Editing an antibody Fv against the transcriptional regulator AlpA

The target was the DNA-binding transcriptional regulator AlpA from Micromonosporaceae, possibly a single domain of it: MAELPPPDELVGAQEIGKLLGTAKGRTKQLMASRTFPEPYVRLAGGGVWLKSEVMAWAAKHRRPRPGSDEDDQA

The starting Fv was: VH: EVQLLESGGGLVQPGGSLRLSCAASGFDIDENYMAWVRQAPGKGLEWVSRINAGIDAAHYADSVKGRFTISRDNSKNTLYLQMNSLRAEDTAVYYCAGPIIDYDDDSPFESRLNFAHWGQGTLVTVSS VL: DIQMTQSPSSLSASVGDRVTITCRASQSISDNLAWYQQKPGKAPKLLIYKASTLQTGVPSRFSGSGSGTEFSLTISGLQPDDFATYYCQQNLRRLVTFGQGTKVEIK

The predicted pose of the binder on its target:
Amino acid sequence: MAELPPPDELVGAQEIGKLLGTAKGRTKQLMASRTFPEPYVRLAGGGVWLKSEVMAWAAKHRRPRPGSDEDDQA
Amino acid sequence: EVQLLESGGGLVQPGGSLRLSCAASGFDIDENYMAWVRQAPGKGLEWVSRINAGIDAAHYADSVKGRFTISRDNSKNTLYLQMNSLRAEDTAVYYCAGPIIDYDDDSPFESRLNFAHWGQGTLVTVSS
Amino acid sequence: DIQMTQSPSSLSASVGDRVTITCRASQSISDNLAWYQQKPGKAPKLLIYKASTLQTGVPSRFSGSGSGTEFSLTISGLQPDDFATYYCQQNLRRLVTFGQGTKVEIK
């Protein structure tokens, strides 16, 4: 049996928005990216992702702060 | 057009190592989930490994964990399977597989998890 | 681990017949199921994904149905080109599982 992730490793879309520092609409746009990690598991109510993979993705695909406000505008 | 071309198969002794390559054209492997699927002679399909788009997270069938490593070189648009500690039961045709590339659906994850593109396969024979 | 069981293991049918192949998952996979066709010496070909969505270029005589744990592939009006082995595949989680295959032989 594969080892289960620790509970604090599991994140849904709302938690991903908090991790990325983005509003709901921008979070959905980022999660639709072709490079965004696949969910750990897909449930009837939505996907569950691994926090470590979301953060690894963000480090590679999000630019460091300053001089960029595009992610906060709708 | 999408093309996948495997290479690196051959005859190897038990305990040996072999590295398979899959050259991709017509799409970027760093934006797509890629997989290896094998088929032993006269048998069914067996998924071996998959690598995530955009990050280096990889997943393996239990039968190969600890012995096989999937990787990619984005500068060469090439997927790899490093096979170590080979066993007779690893004898198979190994296919490189890629997802549906052009999505217009509402469920991109399902489109990315289905194997729409396949190479011709490369034969690995593990025999003393 | 999600096990996929196909039935029958093989079947014989005549050109023009309607044939149905079933695939059962050991737990609910919602609609996370694909069907593949494979001819001898060739790579598999994706026929259907998301249980019932026909892949581009696949003839409309192929159809898929089901959700949860029970799925079917139907070929309406079997053609000589349809002589092949068919596999179902679940992709609910990151671990992929194929069914054992169903060989369709022309009588």

Numbering is sequential along each chain. Antibody residues always carry VH or VL, and residues without a prefix belong to the target. All structures and effects on binding were computed with a model, and none was measured.

The site comprised a loop from R34 to P39, a strand from Y40 to L43, and a helix bearing E53, A56, W57, K60 and H61. It offered acidic side chains at E38 and E53 and basic ones at R34 and R42. CDR-H2 faced the helix, and CDR-L3 lay along the strand. Each round edited the baseline, meaning the best design so far.

Round 1 made VH D30S + VH N52A + VL R94I. VH D30 had grazed T35, and VH N52 had grazed E38 and E53. VL R94 had formed salt bridges with both acids, bonded to the loop backbone and leaned on Y40. Predicted affinity rose, and the variant became the baseline. VL I94 rested on Y40 and shared a backbone hydrogen bond with it, while VH R50 picked up E53, possibly compensating for the lost arginine. The edited VH positions made little contact.

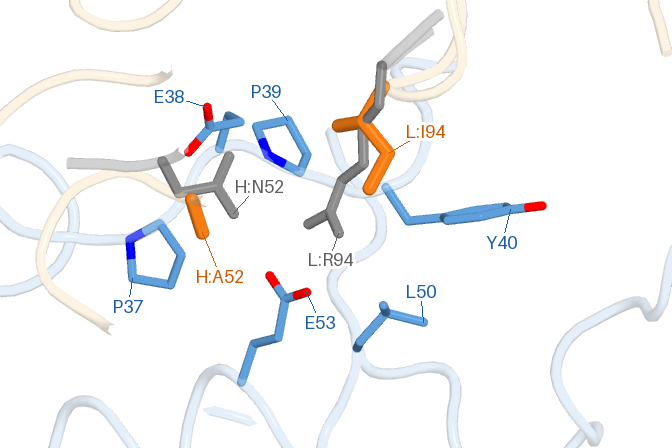
VL R94I and VH N52A beside E38, Y40 and E53, with old side chains gray, new ones orange and target residues blue. The close-ups each come from a single predicted structure, whose polar contacts are dashed; some don't hold up in repeat predictions, and the text doesn't count them.

Round 2 tried VH A53V + VH I55K + VL N32E. The VH A53 backbone had bonded to E38, VH I55 had lain against P37, E53, A56 and W57, and VL N32 had hydrogen-bonded to R42. The edits were predicted to be severely damaging. No reliable binding arrangement emerged, but a charged lysine plausibly suited that largely nonpolar patch poorly.

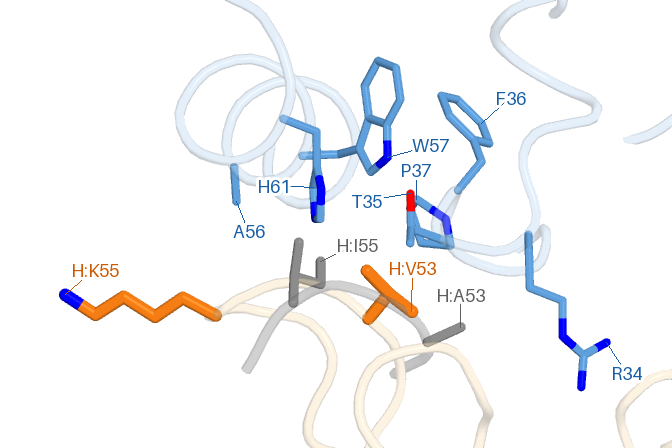
VH A53V and VH I55K overlaid on the baseline pose near P37, A56 and W57.

Round 3 introduced VH R112T + VL N91D + VL L92Q. VH R112 by then had no lasting contact, VL N91 and VL L92 had hydrogen-bonded to R42, and the leucine had also touched V41. The modelled interface improved, and all three edits were kept. VL D91 formed a salt bridge with R42, VL Q92 added a bond to its backbone, and VH T112 settled against it. Removing a nearby positive charge while supplying a negative one probably suited this arginine, although no edit was tested alone.

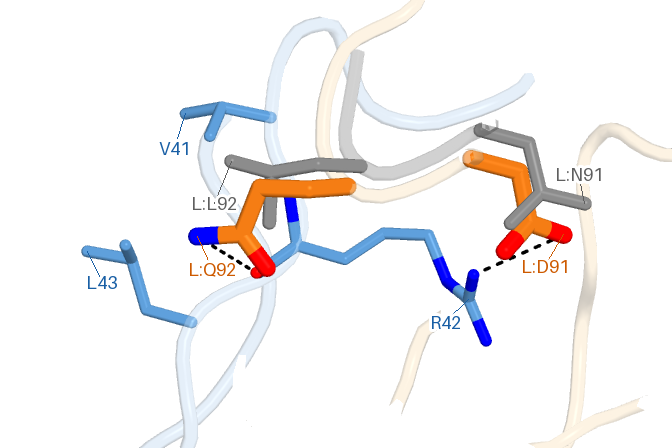
VL L92Q and VL N91D beside V41, R42 and L43.

Round 4 combined VH G54T + VH I101D + VL N32Q. The VH G54 backbone had bonded to H61, VH I101 had brushed R34, and VL N32 had held R42 by both backbone and side chain. Predicted affinity fell sharply. The model could not place the Fv with confidence, so crowding of the helix by a branched threonine remained a conjecture.

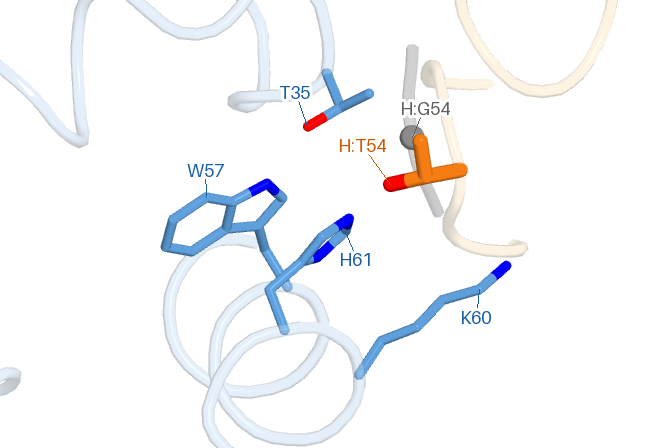
VH G54T beside T35, W57, K60 and H61.

Round 5 restored starting residues with VL D91N + VL Q92L + VL I94R. The aspartate and glutamine had engaged R42, and the isoleucine Y40. This variant underperformed in silico. VL R94 regained salt bridges with E38 and E53, but the bridge to R42 and the backbone bond to Y40 disappeared, suggesting that CDR-L3 was more useful gripping the strand than reaching for the acids.

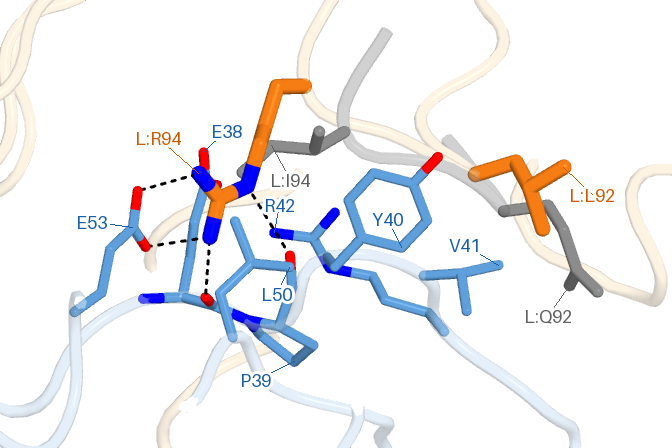
VL I94R and VL Q92L beside E38, Y40, R42 and E53.

Round 6 tested VH A52L + VH I55L + VL L95T. VH A52 had lightly touched E38 and E53, VH I55 had covered the patch around W57, and VL L95 had skimmed A2. The Fv was predicted to bind much worse and had no dependable pose. A leucine may have been too large for the space at VH A52.

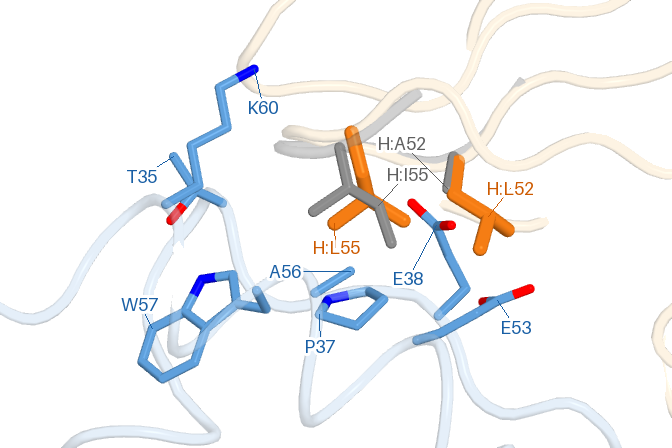
VH I55L and VH A52L overlaid on the baseline pose near P37, E38, E53 and W57.

Round 7 brought VH G54Y + VL N32Y + VL Q92K. The glycine had bonded to H61, and both VL residues to R42. The modelled interface deteriorated greatly, leaving no trustworthy contacts to inspect. Bulk beside the helix and repulsion between the lysine and R42 were both possible causes.

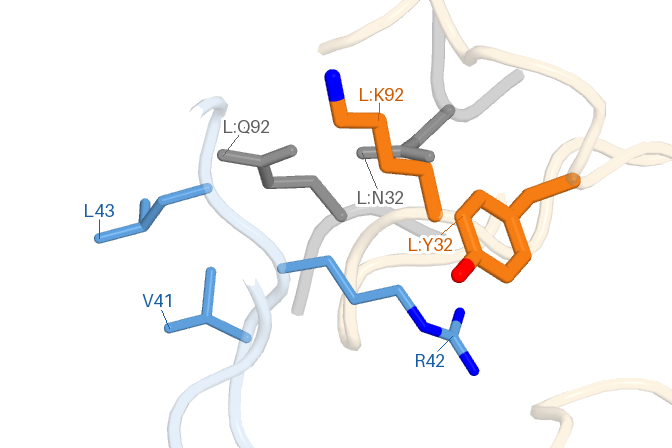
VL Q92K and VL N32Y beside V41, R42 and L43.

Round 8 made VH R50T + VH T112Y + VH L113I. VH R50 had formed a salt bridge with E38, VH T112 had touched R42, and VH L113 had touched both. Predicted affinity fell steeply, and the pose became uncertain. Threonine could not replace the arginine's charge, which may have left E38 poorly compensated.

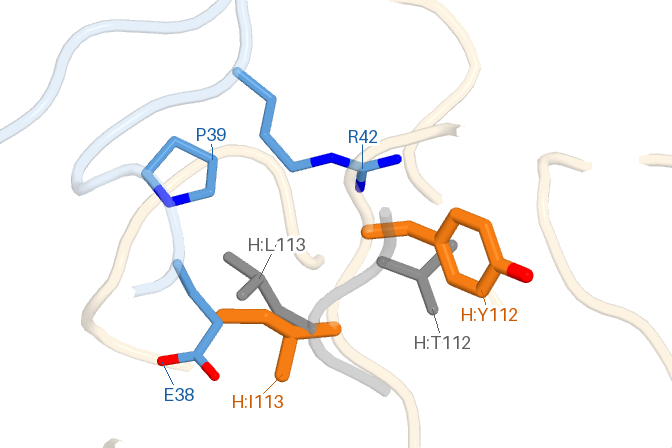
VH L113I and VH T112Y overlaid on the baseline pose near E38, P39 and R42.

Round 9 tried VH A53Y + VH A57G + VL Q92E. VH A53 had bonded to E38 through its backbone, VH A57 had rested on E53, and VL Q92 had contacted V41 and R42. The combination was predicted to be highly damaging. No convincing complex formed, perhaps because a tyrosine ring could not fit where CDR-H2 approached the target loop.

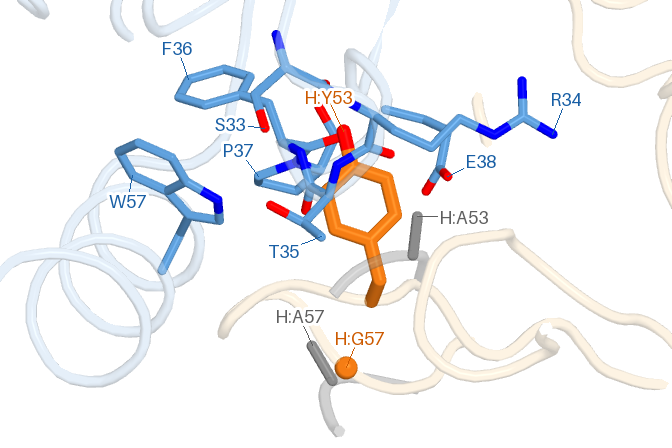
VH A53Y and VH A57G overlaid on the baseline pose near T35, P37, E38 and W57.

Round 10 introduced VH Y33I + VL N32T + VL I94R, at positions that had contacted E38, R42 and Y40, respectively. The variant was predicted to bind worse. VH I33 still met E38 and VL R94 paired with E53, but VL T32 touched R42 without hydrogen bonds, and CDR-H2 lost its backbone bonds to E38 and H61. These losses probably outweighed the added salt bridge.

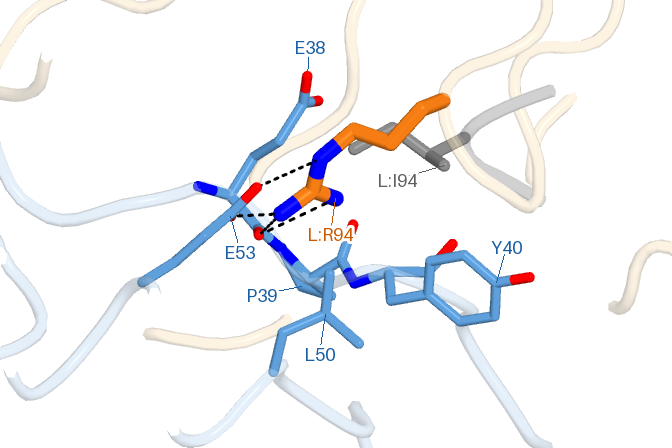
VL I94R beside E38, P39, Y40 and E53.

Round 11 combined VH R50P + VH S111E + VL S30G. The arginine had paired with E38, the VH S111 backbone had bonded to R42, and VL S30 had just reached A44. The design underperformed badly in silico and could not be placed reliably. As in round 8, the positive partner of E38 was gone, and proline may also have distorted the antibody's own strand.

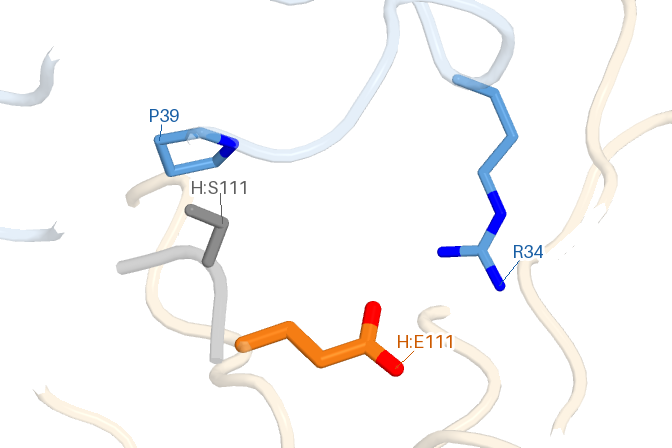
VH S111E overlaid on the baseline pose near R34 and P39.

Round 12 tested VH N32H + VH F109K + VL L95F. VH N32 had hydrogen-bonded to R34, VH F109 had leaned on K28, and VL L95 had only grazed A2. Predicted affinity rose markedly, giving a new baseline. Neither new VH residue held a steady contact, but VL F95 lay against Y40, VH E31 met R34, and VH R50 regained E53. Aromatic packing on Y40 was a plausible contributor, though its share could not be separated from the other edits.

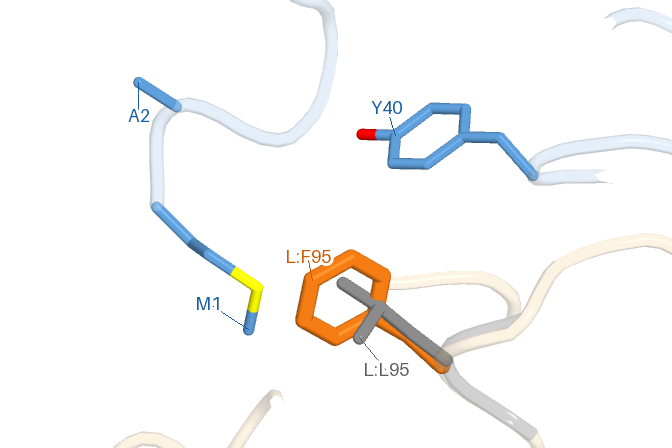
VL L95F beside M1, A2 and Y40.

Round 13 brought VH E31N + VH Y33F + VH H59G. VH E31 had formed a salt bridge with R34, VH Y33 had pressed on E38, and VH H59 had brushed L50 and E53. The modelled interface deteriorated severely. VH N31 and VH F33 kept their packing, but the salt bridge vanished and VH G59 made no stable contact. The lost charge pair may have mattered, although the contacts hardly explained so large a decline.

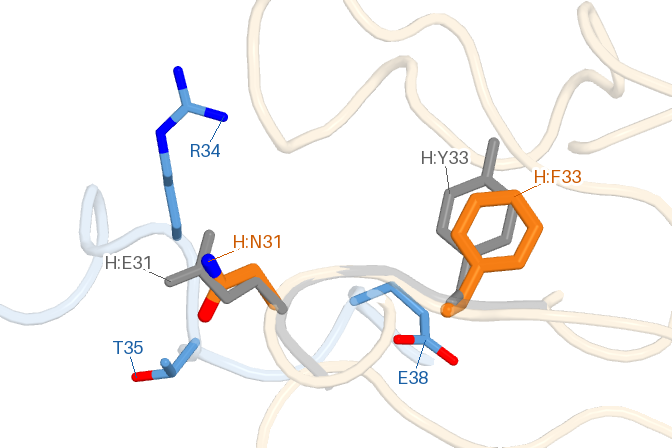
VH E31N and VH Y33F beside R34, T35 and E38.

Round 14 made VH G54S + VH A57S + VH E110P. The glycine had bonded to H61, the alanine had touched E53, and the glutamate had skimmed P39 and R42. The edits were predicted to be tolerated without clear gain, so the baseline stood. VH S54 bonded to T35 and K60, VH S57 bonded to E53, and VH P110 had no steady partner. Packing lost elsewhere, at P37 and R34, may have offset the new bonds.

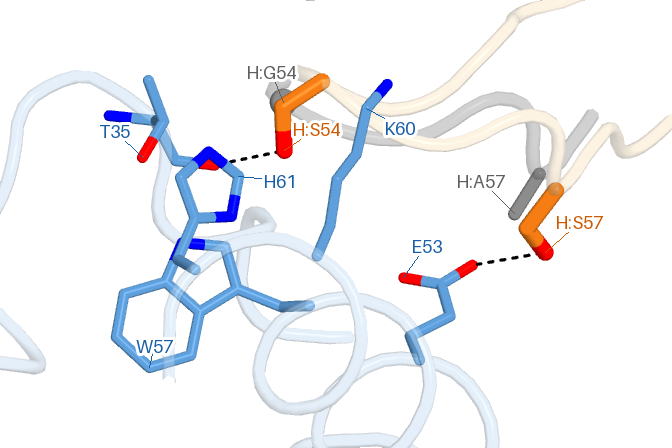
VH G54S and VH A57S beside T35, E53, K60 and H61.

Round 15 tried VH G54S + VH E110P + VL N32Y, revisiting the positions near H61 and P39 and replacing an asparagine that had hydrogen-bonded to R42. Predicted affinity was essentially unchanged, and the edits were not kept. VH S54 again bonded to T35 and K60, while VL Y32 lay against R42 without hydrogen bonds. Tolerance of this tyrosine pointed toward VH G54Y or VL Q92K as the trouble in round 7, albeit on a different baseline.

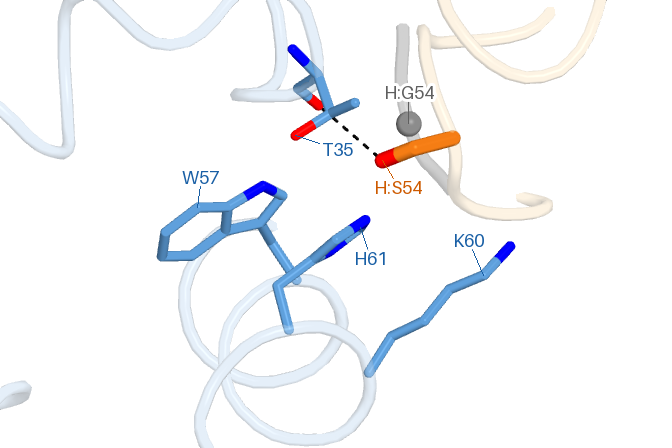
VH G54S beside T35, W57, K60 and H61.

Round 16 introduced VH A53V + VL D91L + VL I94D. The old residues had bonded to E38, R42 and Y40, respectively. The Fv was predicted to bind far worse, with no credible pose. The VL edits removed the countercharge for R42 and a nonpolar surface for Y40, while the valine, shared with round 2, may have crowded the target loop.

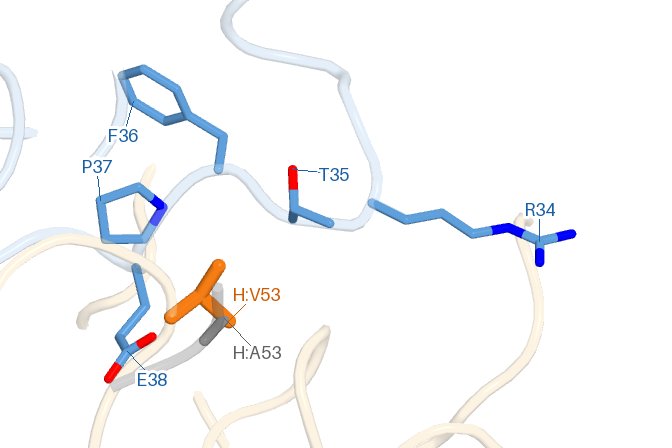
VH A53V overlaid on the baseline pose near T35, P37 and E38.

Round 17 combined VH Y33L + VH A52L + VL Q92R. VH Y33 had rested on E38, VH A52 had grazed P37, E38 and E53, and VL Q92 had bonded to the R42 backbone. Predicted affinity fell heavily, and the binding geometry was unresolved. Two earlier suspects recurred: bulk in place of VH A52, and a positive charge facing R42.

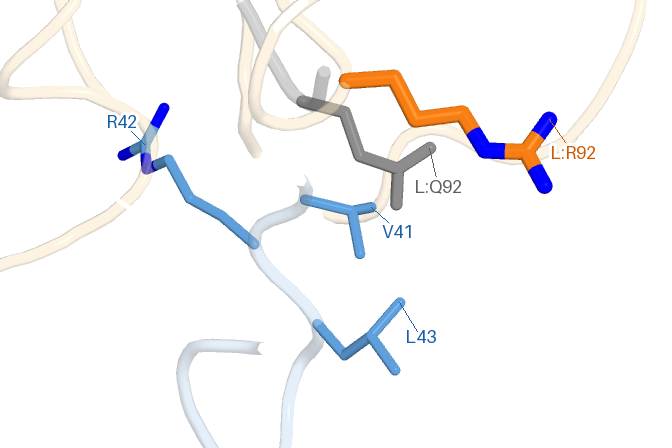
VL Q92R overlaid on the baseline pose near V41, R42 and L43.

Round 18 tested VH L113T + VL I94W + VL F95Y. The leucine had touched E38, and both VL residues had lain against Y40. The variant greatly underperformed in silico. VL W94 kept Y40 and reached L50 and E53, and VH T113 bonded to R42, but VL Y95 lost hold of Y40 and VL N32 lost a bond to R42. The enlarged neighbors may have competed for room around Y40.

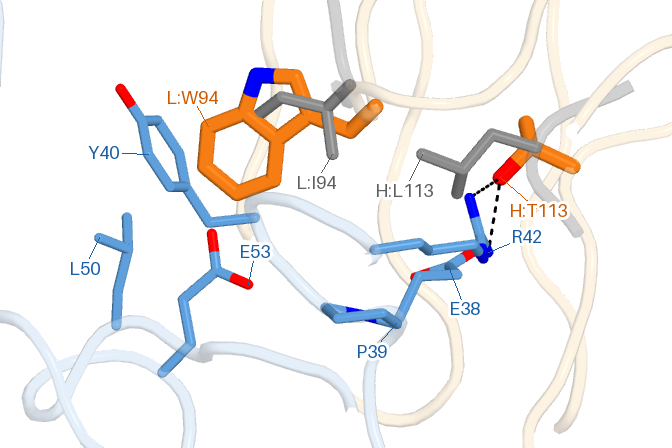
VL I94W and VH L113T beside E38, Y40, R42 and E53.

The best design was the round 12 variant, carrying VH D30S + VH N32H + VH N52A + VH F109K + VH R112T and VL N91D + VL L92Q + VL R94I + VL L95F. It was predicted to bind far better than the start, with moderate confidence in the modelled interface.

Its sequence was: VH: EVQLLESGGGLVQPGGSLRLSCAASGFDISEHYMAWVRQAPGKGLEWVSRIAAGIDAAHYADSVKGRFTISRDNSKNTLYLQMNSLRAEDTAVYYCAGPIIDYDDDSPKESTLNFAHWGQGTLVTVSS VL: DIQMTQSPSSLSASVGDRVTITCRASQSISDNLAWYQQKPGKAPKLLIYKASTLQTGVPSRFSGSGSGTEFSLTISGLQPDDFATYYCQQDQRIFVTFGQGTKVEIK

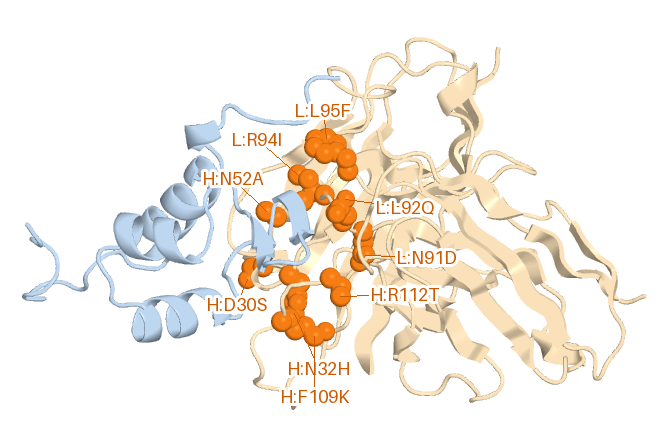
The final complex, with the target pale blue, the Fv pale orange and side chains changed from the start as orange spheres.

Along the target strand, the predictions favored an acid at VL 91 and a neutral polar side chain at VL 92 for R42, with isoleucine at VL 94 and phenylalanine at VL 95 against Y40. Across the loop and helix, they favored arginine at VH 50 for E38 and E53, glutamate at VH 31 for R34, tyrosine at VH 33 over E38, and isoleucine at VH 55 against P37 and W57. Because edits always came in groups, these assignments remained inferences. The predictions argued against losing those charge pairs, putting a positive charge at VL 92 or VL 94, enlarging both partners of Y40, or adding bulk at VH 52 to VH 54, where alanine and glycine served and serine at VH 54 was tolerated.